Designing an antibody Fv against a lactococcin 972 family bacteriocin from Alloscardovia omnicolens

Target sequence: MLISLIPISSASAAEAWPNEGGHWIYGAIFPQAYSNYYHANRCHGSTVAASNKRLRTVDIAPGKWAEAHIWWYEGTAQYYYRVC

Starting Fv, numbered sequentially along each chain: VH: EVQLVESGGGLVQPDGSLRLSCAVSGYTFRRPFNMNWIRQAPGKGLEWVASVFGFSNKNYNPSVKGRITISRDDSKNTFYLQMNSLRAEDTAVYYCARPGIYFGPDDKEVWGQGTLVTVSS VL: DIQLTQSPSSLSASVGDRVTITCRASQSVREDGIDFLNWYQQKPGKAPKLLIYAASRLQSGVPSRFSGSGSGTDFTLTISSLQPEDFATYYCQQLTEDYSTFGQGTKVEIK

All structures and binding outcomes here are computed, and only experiments could confirm them.

The first round changes VH Arg31 to Gly, Phe55 to Pro, Gly100 to Met and Tyr102 to Leu, and computed binding goes up. The pose shifts, and in CDR-H3, Met100 and Leu102 form main-chain hydrogen bonds with target Phe30 and Ala28, both packing against Phe30. Previously Gly100 had no stable contact and Tyr102 lay against target Ile29. This backbone pairing plausibly outweighs the loss of Arg31's contact with target Ile25 and of position 55's backbone bond to target Glu67. All four substitutions carry forward as the reference.

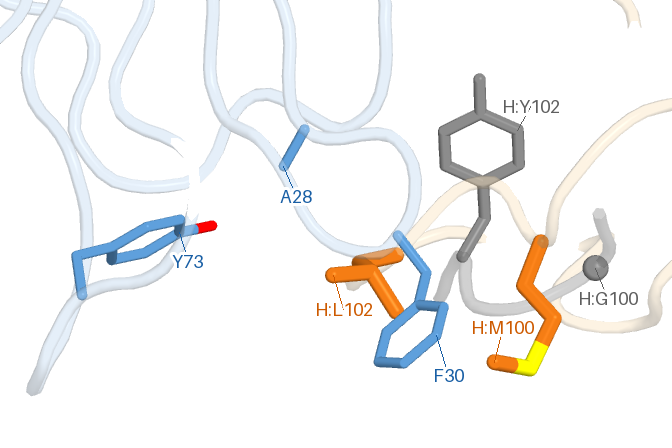
VH Tyr102 to Leu and Gly100 to Met beside target Ala28, Phe30 and Tyr73, with the old binder overlaid on the new pose, old side chains gray, new ones orange and target residues blue. Each close-up shows one of several predicted models, with close polar atoms joined by dashes; the text goes by what most predictions agree on, which may be fewer bonds.

Round two tries VH Arg30 to Tyr and Pro99 to Asp with VL Glu97 to Phe, for a large predicted loss. Phe97 packs more broadly around target Trp71 but cannot keep the glutamate's hydrogen bond to His69. As the pose moves, VH position 30 loses its backbone bond to target Glu15, and Asp99 brings a charge near hydrophobic Ile29 and Phe30, probably a poor match.

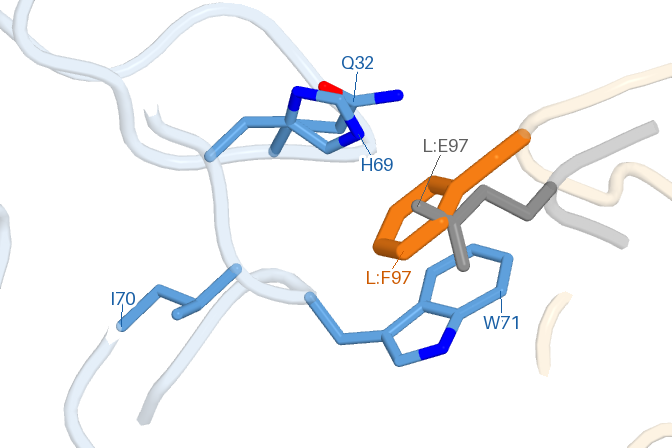
VL Glu97 to Phe with target Gln32, His69, Ile70 and Trp71.

With VH Phe103 to Asp and VL Glu31 to Asp, the Fv is predicted to bind more tightly. Phe103 simply rested on target Ala28, whereas Asp103 hydrogen bonds to target Tyr79 and, through its backbone, to Ser12. VL position 31 only grazes target Trp71 either way, so the new polar bonds are the likelier explanation. This design becomes the reference.

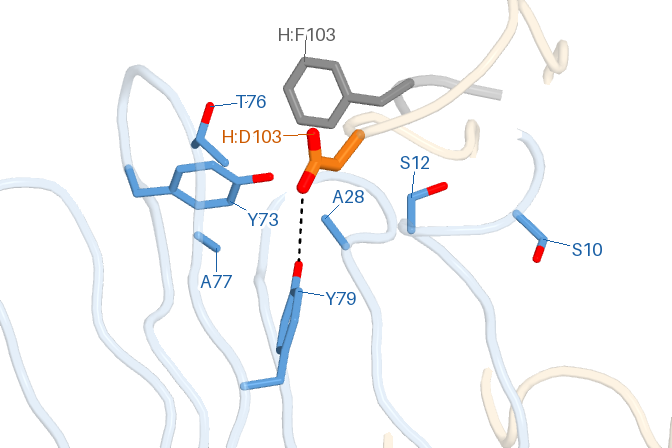
VH Phe103 to Asp among target Ser12, Ala28 and Tyr79.

Next come VH Ser56 to Lys and Leu102 to Ile, with VL Asp31 to Asn and Asp32 to Tyr. Computed binding goes down sharply. Ile102 keeps the backbone bond to target Ala28 but loses Ile29, perhaps because its branched shape fits less well. Lys56 trades serine's side-chain bond to target Glu67 for one to the Trp65 backbone. Tyr32 replaces a salt bridge to target Lys53 with packing, and Asn31 makes no lasting contact.

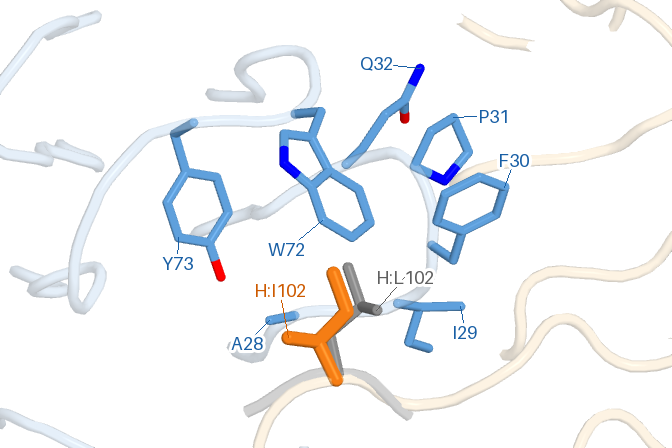
VH Leu102 to Ile near target Ala28, Ile29 and Phe30.

Round five combines VH Phe53 to Leu and Pro99 to Gly with VL Arg57 to Lys and Glu97 to Asp, and is predicted to bind worse. Both VL substitutions preserve charge but shorten reach: Lys57 loses the salt bridge to target Glu74, and Asp97 the hydrogen bond to His69. Gly99 only skims target Ile29. Leu53 gains a backbone bond to target Gln32 and packing on Trp71, apparently too little to compensate.

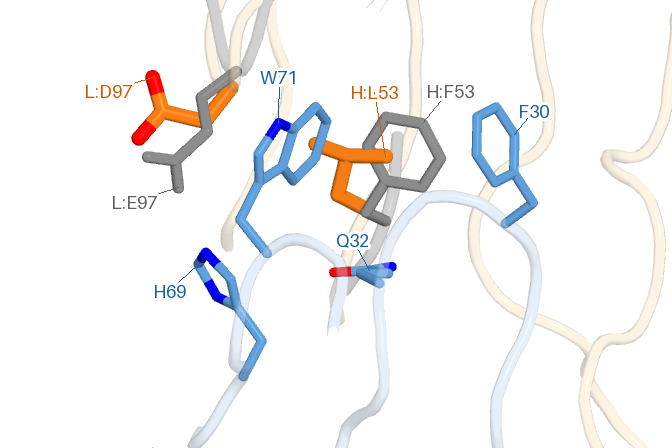
VH Phe53 to Leu and VL Glu97 to Asp with target Gln32, His69 and Trp71.

Changing VH Phe29 to Ile, and VH Pro99, Met100 and Asp103 each to Gly, gives a steep predicted loss. No reliable pose emerges, so only the old contacts are informative. Phe29 lay against target Ala14 and Glu15, and the three CDR-H3 side chains engaged Ile29, Phe30 and Tyr79. The glycines probably both remove contacts and loosen the loop.

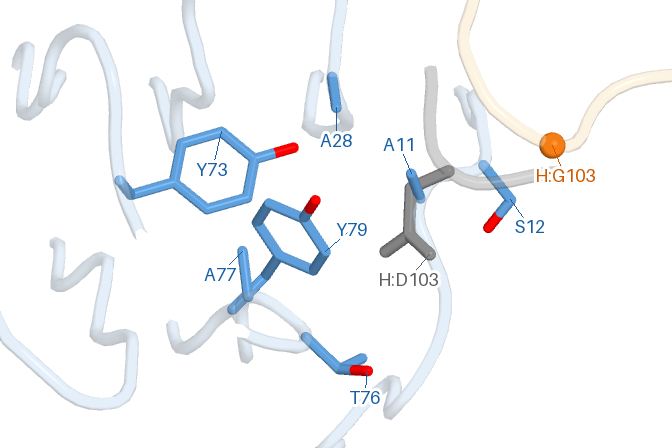
VH Asp103 to Gly with target Ser12, Ala28 and Tyr79.

The seventh round takes VH Phe29 to Ile and Pro55 to Ala, with VL Leu95 to Gly and Glu97 to Lys. It is predicted to bind far more weakly, again without a dependable pose. In the reference, Pro55 rests on target Trp65 and Glu67, while Leu95 in CDR-L3 covers Phe30, Pro31 and Trp71. Stripping that hydrophobic cover and reversing the charge beside target His69 could each be costly.

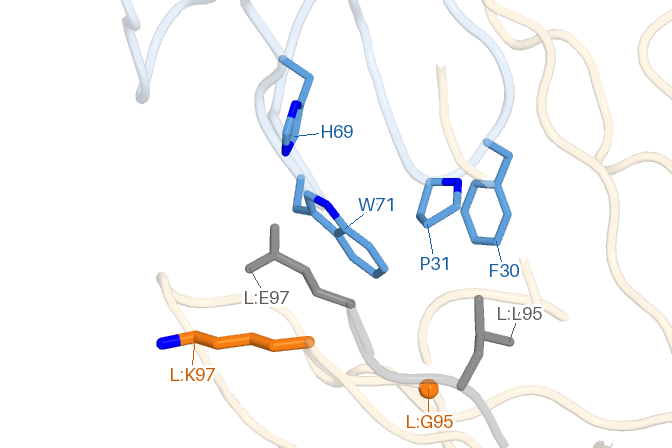
VL Leu95 to Gly and Glu97 to Lys with target Phe30, Pro31, His69 and Trp71.

VH Ile101 to Phe, Asp103 to Glu and Gly104 to Ser, together with VL Ile34 to Val, leave computed binding essentially unchanged. Phe101 adds target Ser12 and Ala13 to its Ile29 contact. The longer Glu103 swaps bonds with target Ser12 and Tyr79 for bonds with Tyr73 and the Ala77 backbone, suggesting that this pocket offers an acid alternative partners. Ser104 and Val34 contact much what their predecessors did. The reference stays.

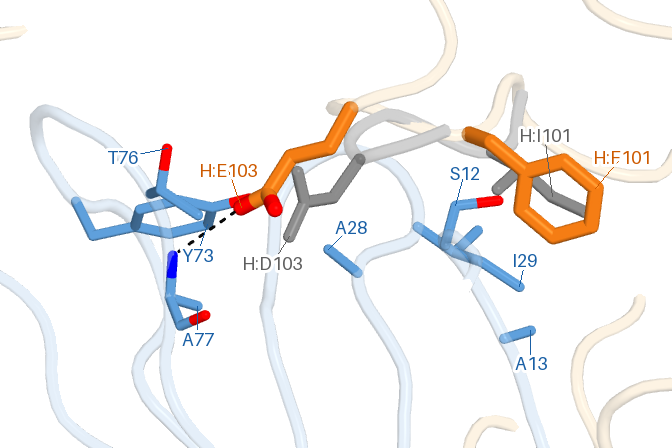
VH Asp103 to Glu and Ile101 to Phe near target Ser12, Ala13, Ile29, Tyr73 and Ala77.

Round nine changes VH Phe29 to Arg, Asn34 to Leu, Gly54 to Ala and Ser56 to Thr, and computed binding goes down. Arg29 lies against target Trp17 instead of Ala14 and Glu15. Leu34 retains target Ile29, and Ala54 and Thr56 add packing on Glu67. Meanwhile VH Pro55 loses Glu67 and VL Leu95 loses target Phe30, so the extra bulk may displace existing contacts.

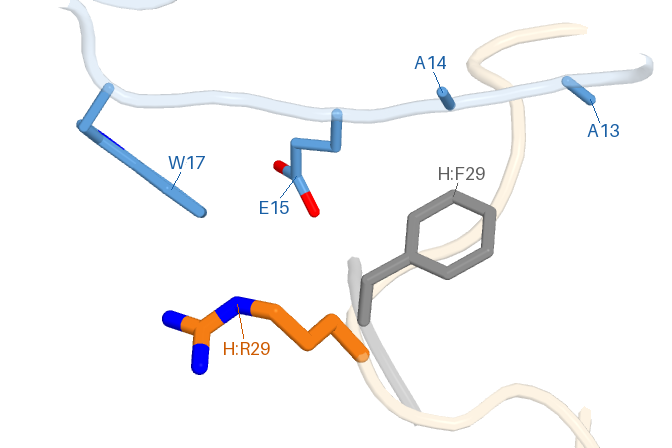
VH Phe29 to Arg beside target Ala14, Glu15 and Trp17.

Pairing VH Pro55 to Ile with Ile101 to Phe brings a predicted loss. Ile55 keeps the packing on target Trp65 and Glu67 and restores the backbone bond to Glu67, while Phe101 again spreads onto Ser12 and Ala13. These contacts do not explain the result, though proline's rigidity may help CDR-H2 hold its shape.

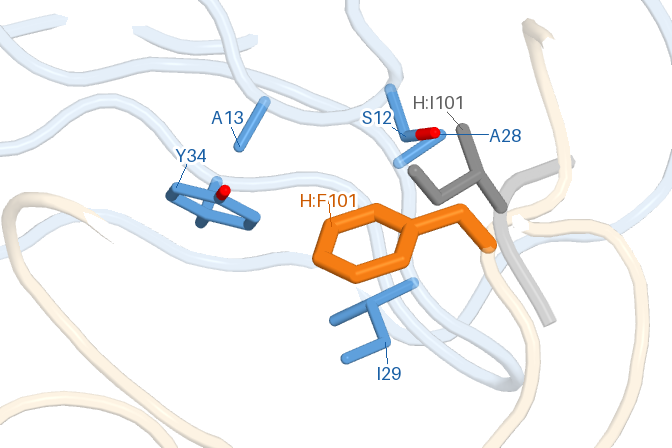
VH Ile101 to Phe with target Ser12, Ala13 and Ile29.

After VH Pro99 to Thr, VL Tyr53 to Thr and VL Arg57 to Ser, the Fv is predicted to bind much worse. It has no trustworthy pose. In the reference, framework Tyr53 lies against target Phe30, and Arg57 packs on Trp72 while pairing with Glu74. Small hydroxyl side chains are unlikely to replace either.

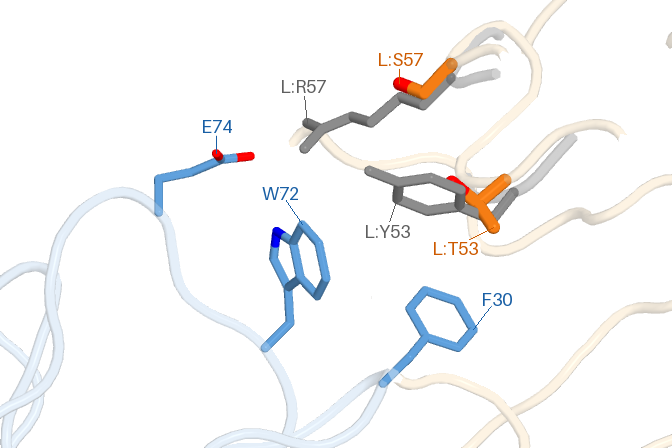
VL Arg57 to Ser and Tyr53 to Thr, overlaid on the reference pose, with target Phe30, Trp72 and Glu74.

Round twelve introduces VH Phe29 to Ile and Ser56 to Arg with VL Phe36 to His, and computed binding drops heavily. In a shifted pose, Ile29 of VH finds no stable partner, and Arg56 loses both of serine's bonds to target Glu67 despite its complementary charge. His36 keeps target Trp71 and hydrogen bonds to Tyr73, but leaves Pro31 and Trp72, a patch that probably prefers a nonpolar ring.

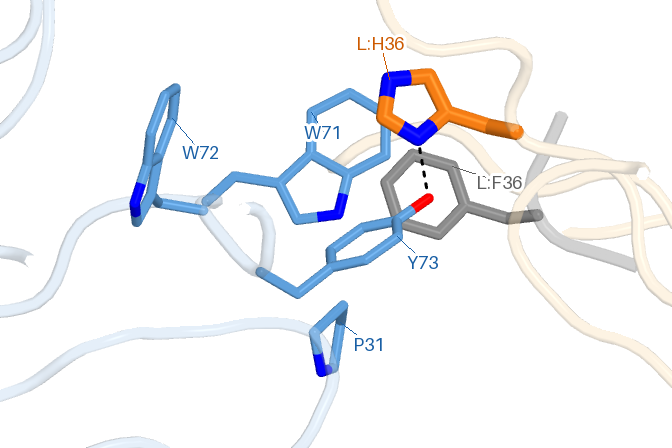
VL Phe36 to His among target Pro31, Trp71, Trp72 and Tyr73.

A set of VH Ile101 to Phe, VH Leu102 to Tyr and VL Glu97 to Ser produces a large predicted loss. Tyr102 preserves the backbone bond to target Ala28 but packs on Trp72 and Tyr73 instead of Ile29 and Phe30, consistent with leucine fitting this spot better. Phe101 adds target Ala13, while Ser97 loses the bond to His69.

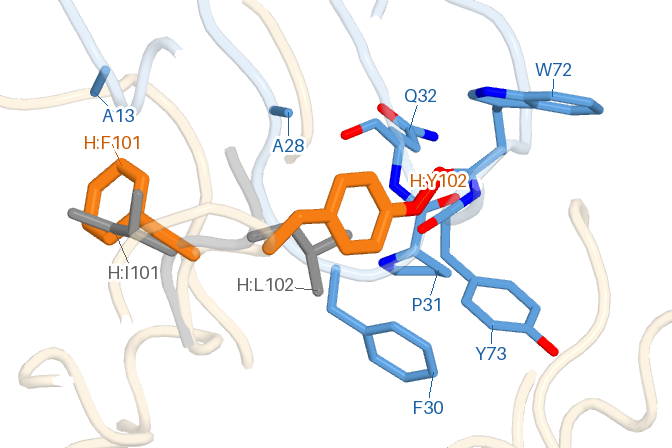
VH Leu102 to Tyr and Ile101 to Phe near target Ala13, Ala28, Phe30, Trp72 and Tyr73.

With VH Asn34 to Met and VL Arg57 to Ile, the design is predicted to bind more weakly. Met34 touches target Ile29 just as asparagine did. Ile57 gives up both the Trp72 packing and the Glu74 salt bridge on the target, which makes it the likelier cause.

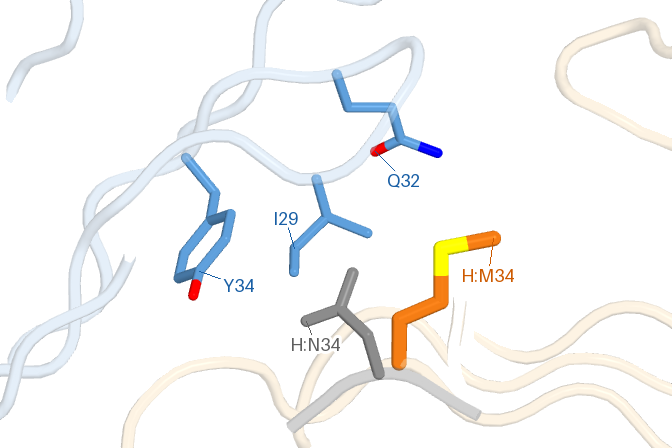
VH Asn34 to Met with target Ile29, Gln32 and Tyr34.

Round fifteen combines VH Pro99 to Gly and Ile101 to Phe with VL Asp32 to Asn, for a predicted gain. Phe101 keeps target Ile29, Gly99 largely withdraws from it, and Asn32 loses the salt bridge to target Lys53. VL Ala54 now packs on target Phe30, but the contacts hardly account for the improvement. Both VH substitutions also appeared in losing rounds, so their value may depend on context. All three are kept.

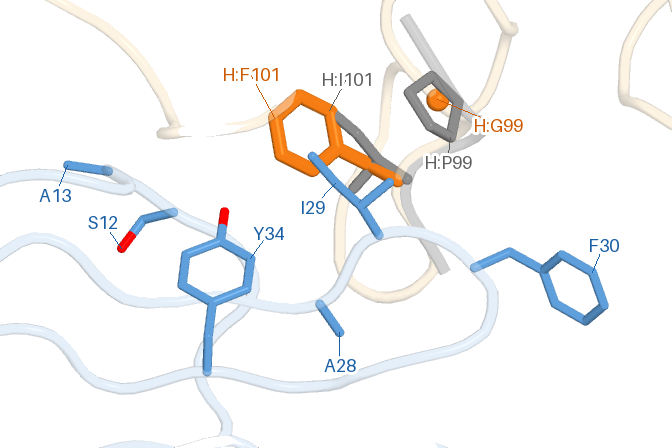
VH Ile101 to Phe and Pro99 to Gly near target Ala28, Ile29 and Phe30.

This is the best design overall, predicted to bind far better than the start, with moderate confidence in its interface. It carries VH Gly31, Pro55, Gly99, Met100, Phe101, Leu102 and Asp103, and VL Asp31 and Asn32.

Final Fv: VH: EVQLVESGGGLVQPDGSLRLSCAVSGYTFRGPFNMNWIRQAPGKGLEWVASVFGPSNKNYNPSVKGRITISRDDSKNTFYLQMNSLRAEDTAVYYCARGMFLDGPDDKEVWGQGTLVTVSS VL: DIQLTQSPSSLSASVGDRVTITCRASQSVRDNGIDFLNWYQQKPGKAPKLLIYAASRLQSGVPSRFSGSGSGTDFTLTISSLQPEDFATYYCQQLTEDYSTFGQGTKVEIK

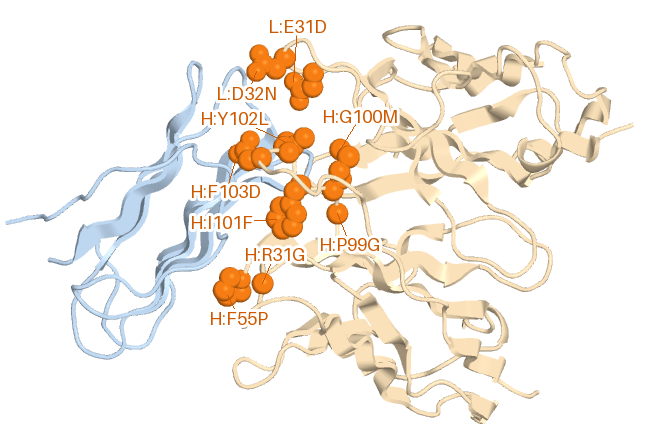
The final complex, with the target pale blue, the Fv pale orange and side chains that differ from the start as orange spheres.

The predictions favor a binder that pairs its CDR-H3 backbone with target Ala28 and Phe30 and covers Ile29 and Phe30 with hydrophobic side chains, here VH Met100, Phe101 and Leu102. Nonpolar or aromatic residues at VL 36, 53 and 95 complete the cover over target Phe30, Pro31, Trp71 and Trp72. At the edges, the predictions favor an acid at VH 103 near target Tyr79, phenylalanine at VH 29 against Glu15 and Trp17, and VH Pro55 followed by a small hydroxyl residue bonding to Glu67. VL Arg57 and Glu97 seem worth keeping, since every variant replacing them lost predicted binding, although their bonds to target Glu74 and His69 are not evident in the final model. The salt bridge to target Lys53 appears dispensable.

The predictions argue against long basic residues at VH 56, isoleucine or tyrosine at VH 102, several glycines at once in CDR-H3, and small or polar replacements over the aromatic patch. Because every round changed several residues, these preferences remain inferences from combinations.